# Tuning a minibinder against a SPOR domain-containing protein

A phenylalanine sits among charged residues on a helix of the target, a SPOR domain-containing protein from a Marinimicrobia bacterium. A 92-residue helical minibinder was modelled against this helix and the loops beside it. All structures and binding effects described here came from computer prediction, not from experiments.

Target sequence: MYKKKLSMKIIKIICSMFVLLSCNEQQIWQEIESGKTIKVFPKKFNITNSSNYIYKWSKPIGKNESKMDYNINHDKLLFTPISNGEYRITLEIENMMKEKVHEEIFFFNVINEKKNVSANKVVNDKKNKNEIIINNIYTIQVASWTSKDKAKEDMFELIELGFDTYIEEFYDSKNNIQRWRVRIGSFKNKELALKVKNKLSEFRGEDPWIAYIK

Starting binder: NDVSPEELEEMIVRAIRLLQELSYGFYELEAKYGGNPEFQKRSKAWQKVFKQLARRVREADKRGGEGASEAYRELEQLYEQLIQAFKELKSI

This is the structural model for those sequences.
Amino acid sequence: MYKKKLSMKIIKIICSMFVLLSCNEQQIWQEIESGKTIKVFPKKFNITNSSNYIYKWSKPIGKNESKMDYNINHDKLLFTPISNGEYRITLEIENMMKEKVHEEIFFFNVINEKKNVSANKVVNDKKNKNEIIINNIYTIQVASWTSKDKAKEDMFELIELGFDTYIEEFYDSKNNIQRWRVRIGSFKNKELALKVKNKLSEFRGEDPWIAYIK
Amino acid sequence: NDVSPEELEEMIVRAIRLLQELSYGFYELEAKYGGNPEFQKRSKAWQKVFKQLARRVREADKRGGEGASEAYRELEQLYEQLIQAFKELKSI
């Protein structure tokens, strides 16, 4: 704490102390049970579609790293600690352009099963739910196929033409038929959807229609 | 060095997501800068790379994992080229 230094050293010390103080607010230690698998996922990154991002998980870091197991599954890390102690997991999230858009740090205190089985169960169940806010959006439905391959060909053709085209699986329970909907865009306003639909009409005529998703 | 079919499938999904994201991003840039002659010039270069990636993704998806290492490397190269071309487009 050589705090009498001025410019750059003071900034570095303040940043280090500020990081430590911020880590107190961000260092919410979760007590978890040795030998039990938990699901780790970002709590401070609210998005509608995690597949639009790249999730870069660290390995869990602790005193005895050889006595744990983990498995990374895109937006989730399954963590099975064996050795008691403190563990840290870091997550960096990038958009598809590889630009960093989020960073989160998870802190775990791993304890013996005998002492905290019931407490662990209650805390984990209630804290692991993500809140996903689904905004009202417009999309353009181009086709609905009963063949996934035909839907894929439609999608690739439209992607090559420069349309933001995706496939939505839809089960028609009324007719007991699986469908693959070919859709363009996720627009927040109808005017943008109409402009894109007008461009699409050069290739698909007037058959595409705008759907509203609540 | 060797690429599994599962790793290739992940690359295909990532490339499709990039193409989808950049289609939307291009529309927004076109709305802002579509009348700019430099934008129009860079758009042509960008569109060429975009179509190359789209076609190679489609071909890789059809092959079902055959030649996975070669396909993966081709997709990754085009993926990076497309990002670079889009950054140049944004720099207007």

That phenylalanine, the target's Phe156, initially met the binder's Ile16, Val57, Arg58 and Asp61. Each variant below carried mutations in the binder and was compared with the current lead, which at first was the starting design.

## The first and third helices

Gln20→Gly/Ser23→Leu had a negative predicted effect. Gln20 had hydrogen-bonded to the backbone of target Thr165, whereas glycine only grazed target Asp164. Position 23 moved from Asp164 to target Gly162, and as the binder shifted, its Tyr24 and Phe50 lost contacts too. Either mutation could have been responsible.

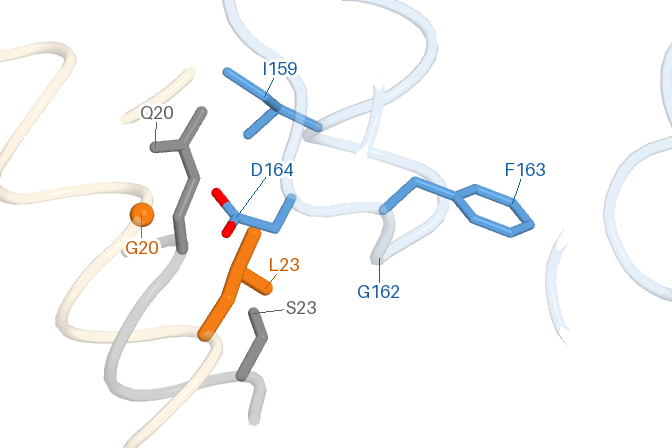
Gln20→Gly/Ser23→Leu near target Gly162 and Asp164, with the old binder overlaid on the new pose, old side chains gray, new ones orange and target residues blue. Here and below, any dashes link polar atoms that lie close in one sampled model; the discussion ignores those that don't recur across predictions.

For Tyr79→Gln, the predicted effect was also negative. The tyrosine had only brushed target Met96, and glutamine made no lasting contact. So small a loss hardly explains the result, although the binder also changed position.

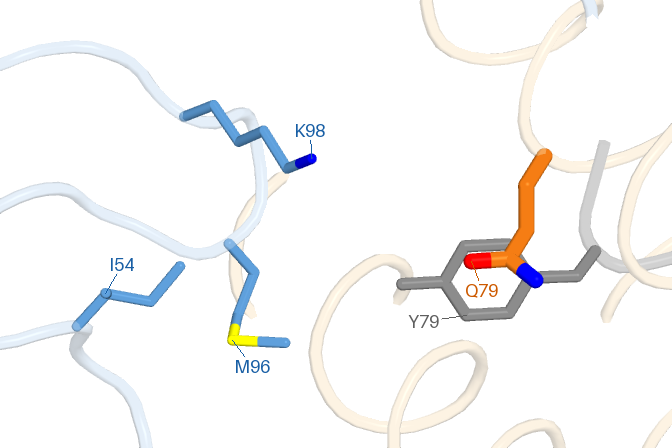
Tyr79→Gln with target Ile54, Met96 and Lys98.

Leu18→Met/Leu19→Tyr/Ile83→Val gave a strongly negative predicted effect, and the binder could no longer be placed reliably. Of the three original residues, only Leu19 had steadily touched the target, at Ile159. A bulky tyrosine may have disturbed that aliphatic pairing.

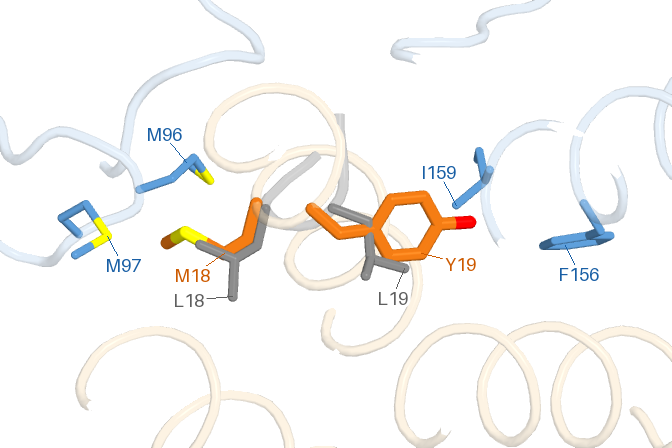
Leu18→Met and Leu19→Tyr, overlaid on the earlier pose near target Met97 and Ile159.

With Leu19→Ile/Tyr79→Arg, the predicted effect was again strongly negative, leaving no dependable complex. Isoleucine branches closer to the backbone than leucine and may have fitted target Ile159 poorly. However, replacing Tyr79 had already been costly on its own.

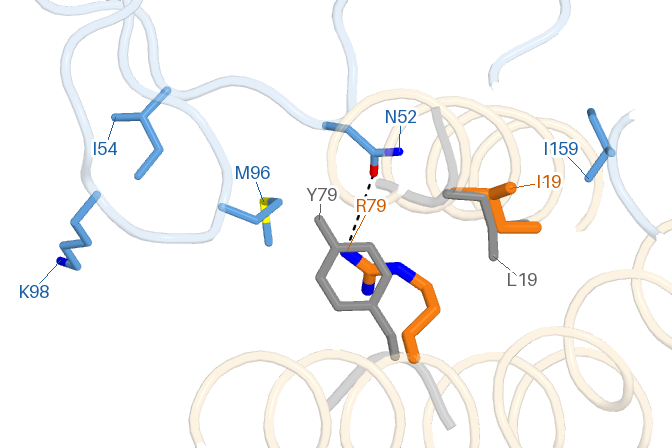
Leu19→Ile/Tyr79→Arg with target Met96, Lys98 and Ile159.

## Around target Lys152 and Phe156

Asp61→Tyr had a positive predicted effect and became the current lead. Aspartate had formed a salt bridge with target Lys152 and touched Phe156. Tyrosine hydrogen-bonded to the lysine and packed against both residues, so its ring probably added nonpolar contact while preserving a polar link.

Elsewhere, binder Arg17 gained a hydrogen bond to the backbone of target Ser51, while binder Leu18 and Gln20 settled against target Met97 and Asp164, respectively. Binder Phe50 lost touch with target Ile159.

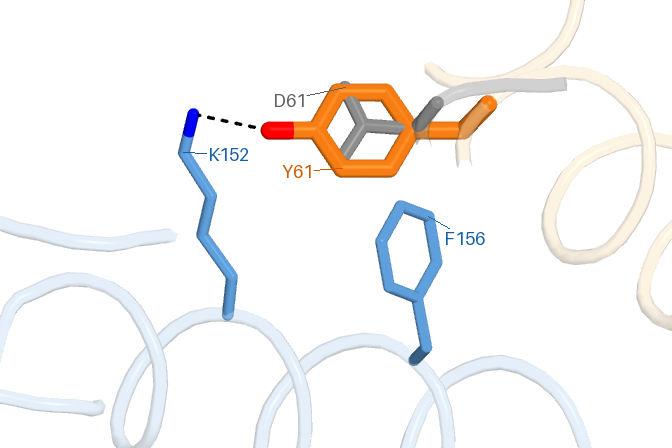
Asp61→Tyr beside target Lys152 and Phe156.

## Target loops facing the first helix

The predicted effect of Ser23→Ile/Tyr24→Ile/Glu80→Asp was strongly negative. Ile23 touched more of the target but gave up serine's hydrogen bond to the Gly162 backbone. Ile24 lost the aromatic contact with target Phe187, and the shorter Asp80 lost a salt bridge to target Lys98. The binder shifted and its Arg17 came away from target Ser51 and Met96, losses that new contacts elsewhere apparently did not offset.

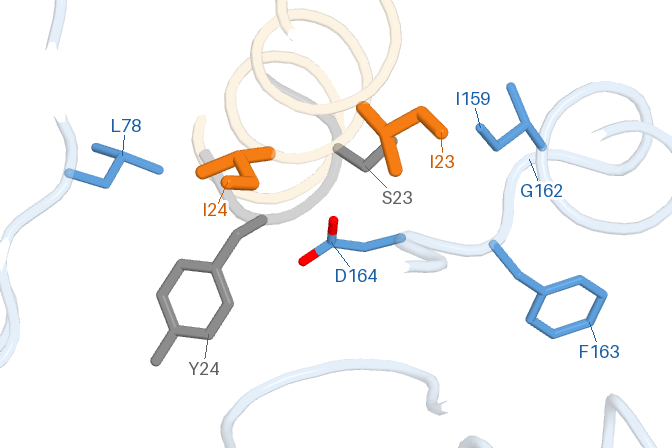
Ser23→Ile and Tyr24→Ile near target Gly162, Phe163 and Asp164, with the old binder overlaid on the new pose.

Leu18→Glu alone produced a large negative predicted effect, with no credible binding arrangement. In the current lead, Leu18 rested against target Met96 and Met97. A charged carboxylate was probably a poor partner for these nonpolar side chains.

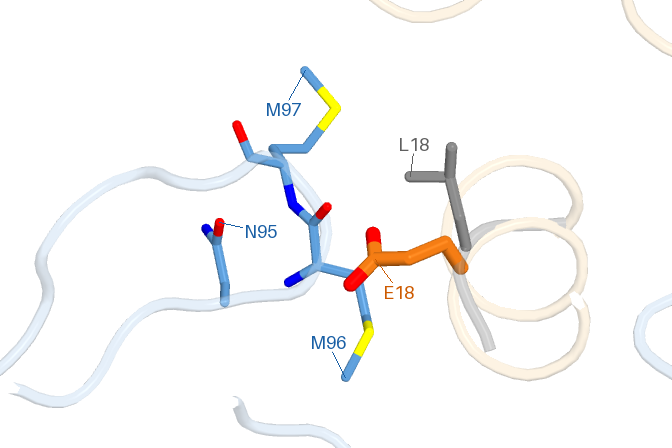
Leu18→Glu, overlaid on the earlier pose beside target Met96 and Met97.

## The second helix and target Glu160

Phe50→Ile/Ala54→Val/Arg55→Phe was strongly negative in its predicted effect, and the binder's placement became uncertain. Phe50 had covered target Gly162, while Ala54 and Arg55 lay against target Glu160. Phenylalanine could not replace arginine's salt bridge to that glutamate, though the other mutations may also have mattered.

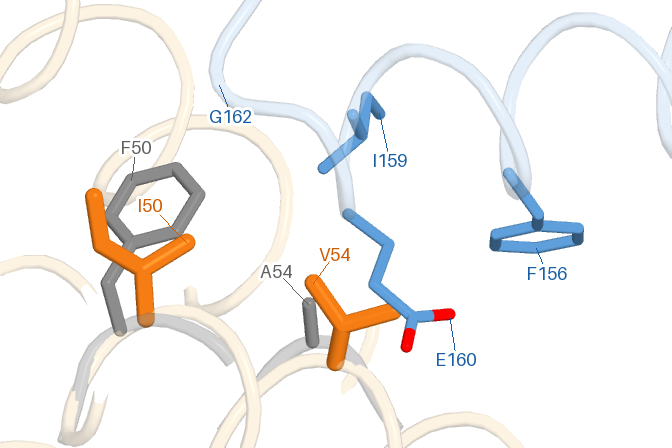
Phe50→Ile and Ala54→Val, overlaid on the earlier pose near target Glu160 and Gly162.

When Ala54→Phe was tried by itself, the predicted effect was just as clearly negative, a large setback with no reliable pose. Alanine's methyl group had sat directly against target Glu160, suggesting too little room there for a ring.

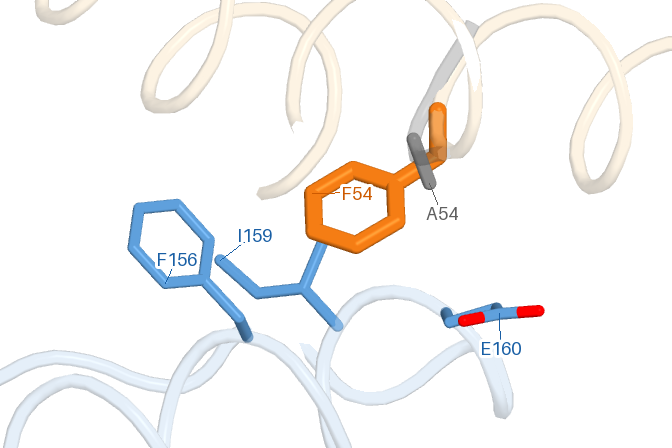
Ala54→Phe, overlaid on the earlier pose by target Phe156, Ile159 and Glu160.

## Beside target Met96 and Met97

Glu21→Asp/Gln84→Tyr/Lys87→Trp brought a positive predicted effect, and all three mutations were carried into the current lead. Glu21 had touched target Met96 and hydrogen-bonded to its backbone, Lys87 had leaned on target Met97, and Gln84 had no stable partner. None of the replacements held a steady target contact, and the binder shifted, separating its Arg17 from target Ser51 and Met96. The contacts did not explain this gain.

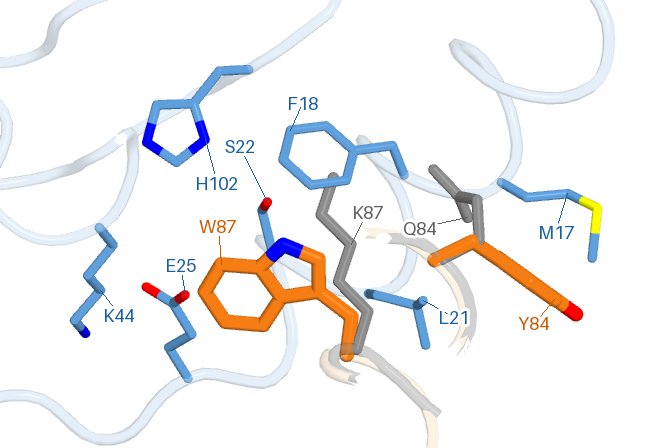
Gln84→Tyr and Lys87→Trp with target Phe18, Leu21 and His102, the old binder overlaid on the new pose.

## Charged and nonpolar contacts along both helices

Glu28→Asn/Glu30→Met had a strongly negative predicted effect and yielded no trustworthy complex. Glu28 had merely skimmed target Leu192, but Glu30 had formed a salt bridge with target Lys199. Losing that charge pair was the likelier cause, although neither mutation was tested alone.

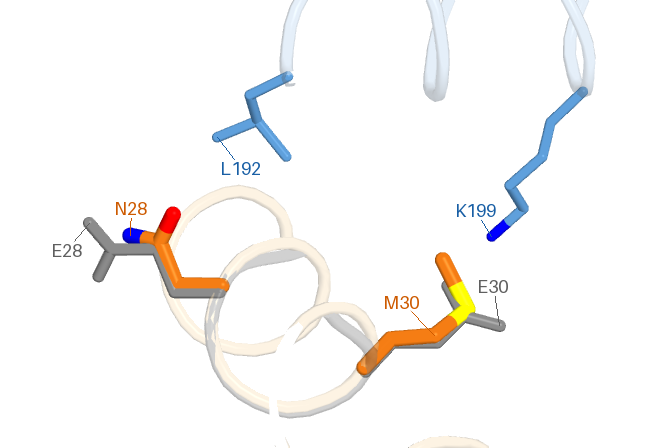
Glu28→Asn/Glu30→Met, overlaid on the earlier pose near target Leu192 and Lys199.

For Ala54→Arg/Arg55→His, the predicted effect was heavily negative, with the pose unresolved. Both original residues had contacted target Glu160. Arginine at 54 probably crowded this spot despite its complementary charge, while the shorter, mostly neutral histidine was a poor substitute in the salt bridge.

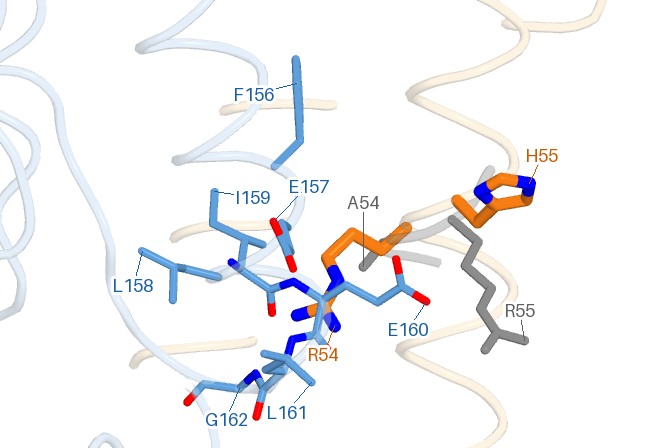
Ala54→Arg/Arg55→His, overlaid on the earlier pose around target Glu160.

Asn1→Val/Leu19→Ile/Lys51→Phe led to a large negative predicted effect, and no convincing pose emerged. Asn1 had no regular partner, and Lys51 had only grazed target Glu160. Suspicion therefore fell again on altering Leu19's fit against target Ile159.

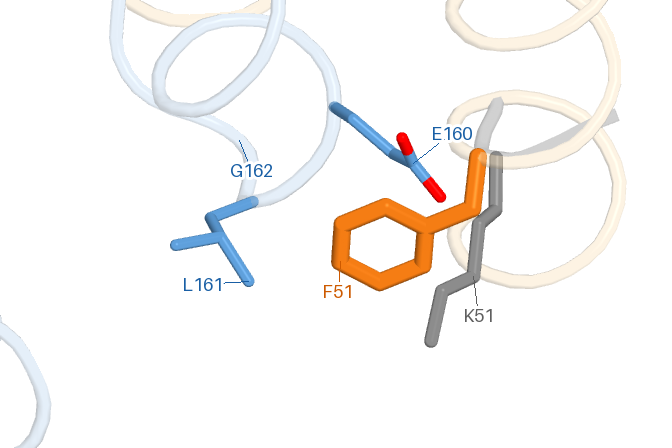
Lys51→Phe, overlaid on the earlier pose near target Glu160, Leu161 and Gly162.

The predicted effect of Glu7→Asp/Val13→His/Tyr27→Ile was sharply negative, with the binder's position left in doubt. Glu7 and Val13 had no steady target contacts. Tyr27, by contrast, had hydrogen-bonded to the side chain and backbone of target Asp164 and packed against target Phe187, Leu192 and Val196. Isoleucine lacks both the hydroxyl and the broad ring, which plausibly accounted for the loss.

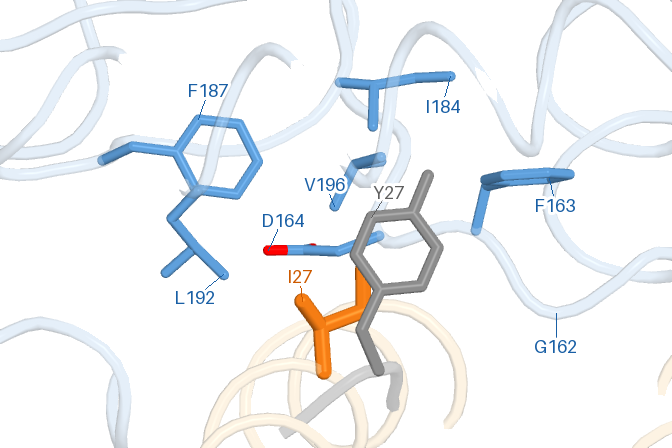
Tyr27→Ile with target Asp164, Phe187, Leu192 and Val196.

## From target Ile159 to Thr165

Leu19→Tyr/Gln20→Lys showed a strongly negative predicted effect and could not be positioned with confidence. Leu19 had rested on target Ile159, while Gln20 had touched target Asp164 and hydrogen-bonded to the Thr165 backbone. Lysine might have suited the aspartate, but it lacks glutamine's amide, and tyrosine may again have been too bulky.

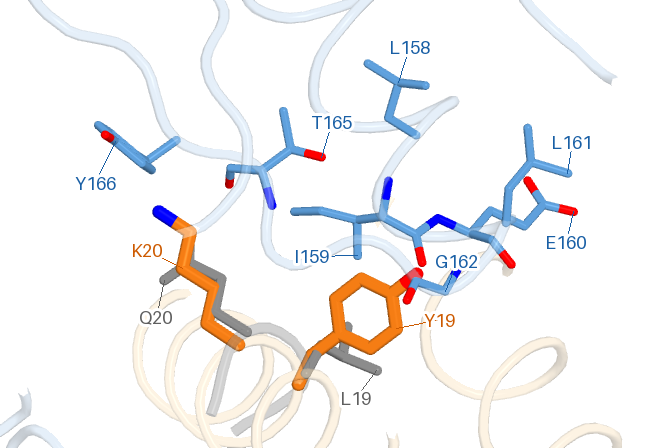
Leu19→Tyr/Gln20→Lys, overlaid on the earlier pose near target Ile159 and Thr165.

With Ser23→Ala/Phe50→Tyr, the predicted effect was positive, and this variant took over as the current lead. Alanine gave up serine's hydrogen bond to the target Gly162 backbone but stayed against target Phe163 and Asp164. In the shifted pose, Tyr50 kept phenylalanine's contact with Gly162, added target Ile159 and Glu160, and hydrogen-bonded to the Ile159 backbone. The added hydroxyl offered a plausible explanation, but the two mutations were never separated.

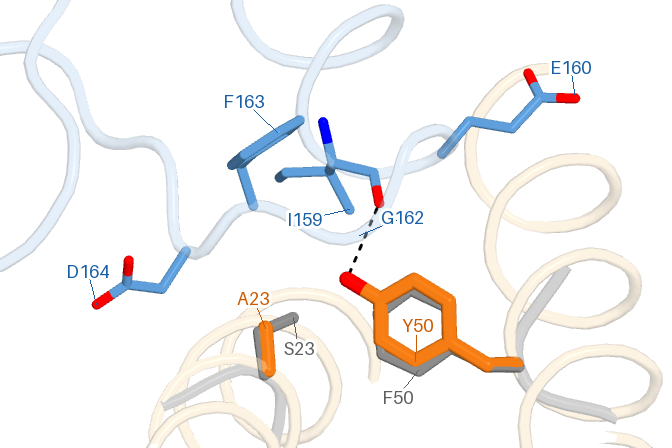
Ser23→Ala/Phe50→Tyr by target Ile159, Gly162 and Asp164, with the old binder overlaid on the new pose.

## What this target asks of a binder

The best design combined Glu21→Asp/Ser23→Ala/Phe50→Tyr/Asp61→Tyr/Gln84→Tyr/Lys87→Trp. Its predicted binding was far better than the starting design's, and its interface was modelled with confidence.

Final binder: NDVSPEELEEMIVRAIRLLQDLAYGFYELEAKYGGNPEFQKRSKAWQKVYKQLARRVREAYKRGGEGASEAYRELEQLYEQLIYAFWELKSI

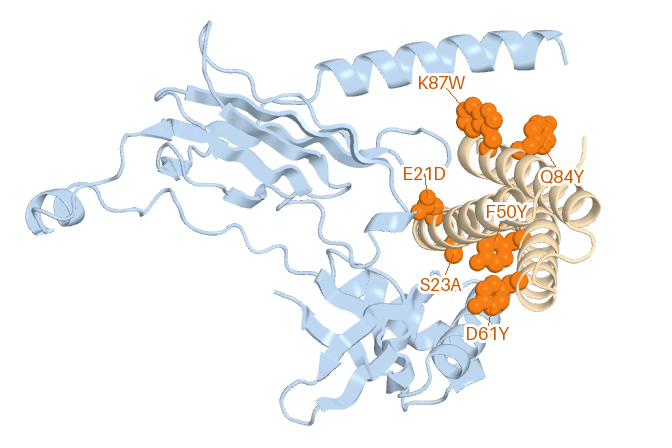
The whole final complex, with the target pale blue, the binder pale orange and the side chains that differ from the start as orange spheres.

The predictions favored tyrosines that combined packing with hydrogen bonding: binder Tyr61 at target Lys152 and Phe156, Tyr50 at target Ile159, and Tyr27 between target Asp164 and the nonpolar Phe187, Leu192 and Val196. Only Tyr61's benefit was shown in isolation. Binder Ile16, Leu19 and Tyr24 supplied further packing against target Phe156, Ile159 and Phe187, respectively.

Favored designs also kept binder Gln20 at the target Thr165 backbone and held complementary charges, with binder Glu30 facing target Lys199, Arg55 facing target Glu160, and Arg58 reaching target Glu153. Small side chains appeared to suit binder positions 23 and 54, which lay close against the target.

The predictions argued most directly against a large ring at binder position 54, a negative charge at 18 and glutamine at 79. Replacing Leu19, Gln20, Tyr27, Glu30 or Arg55 also looked risky, although those positions were only changed alongside others.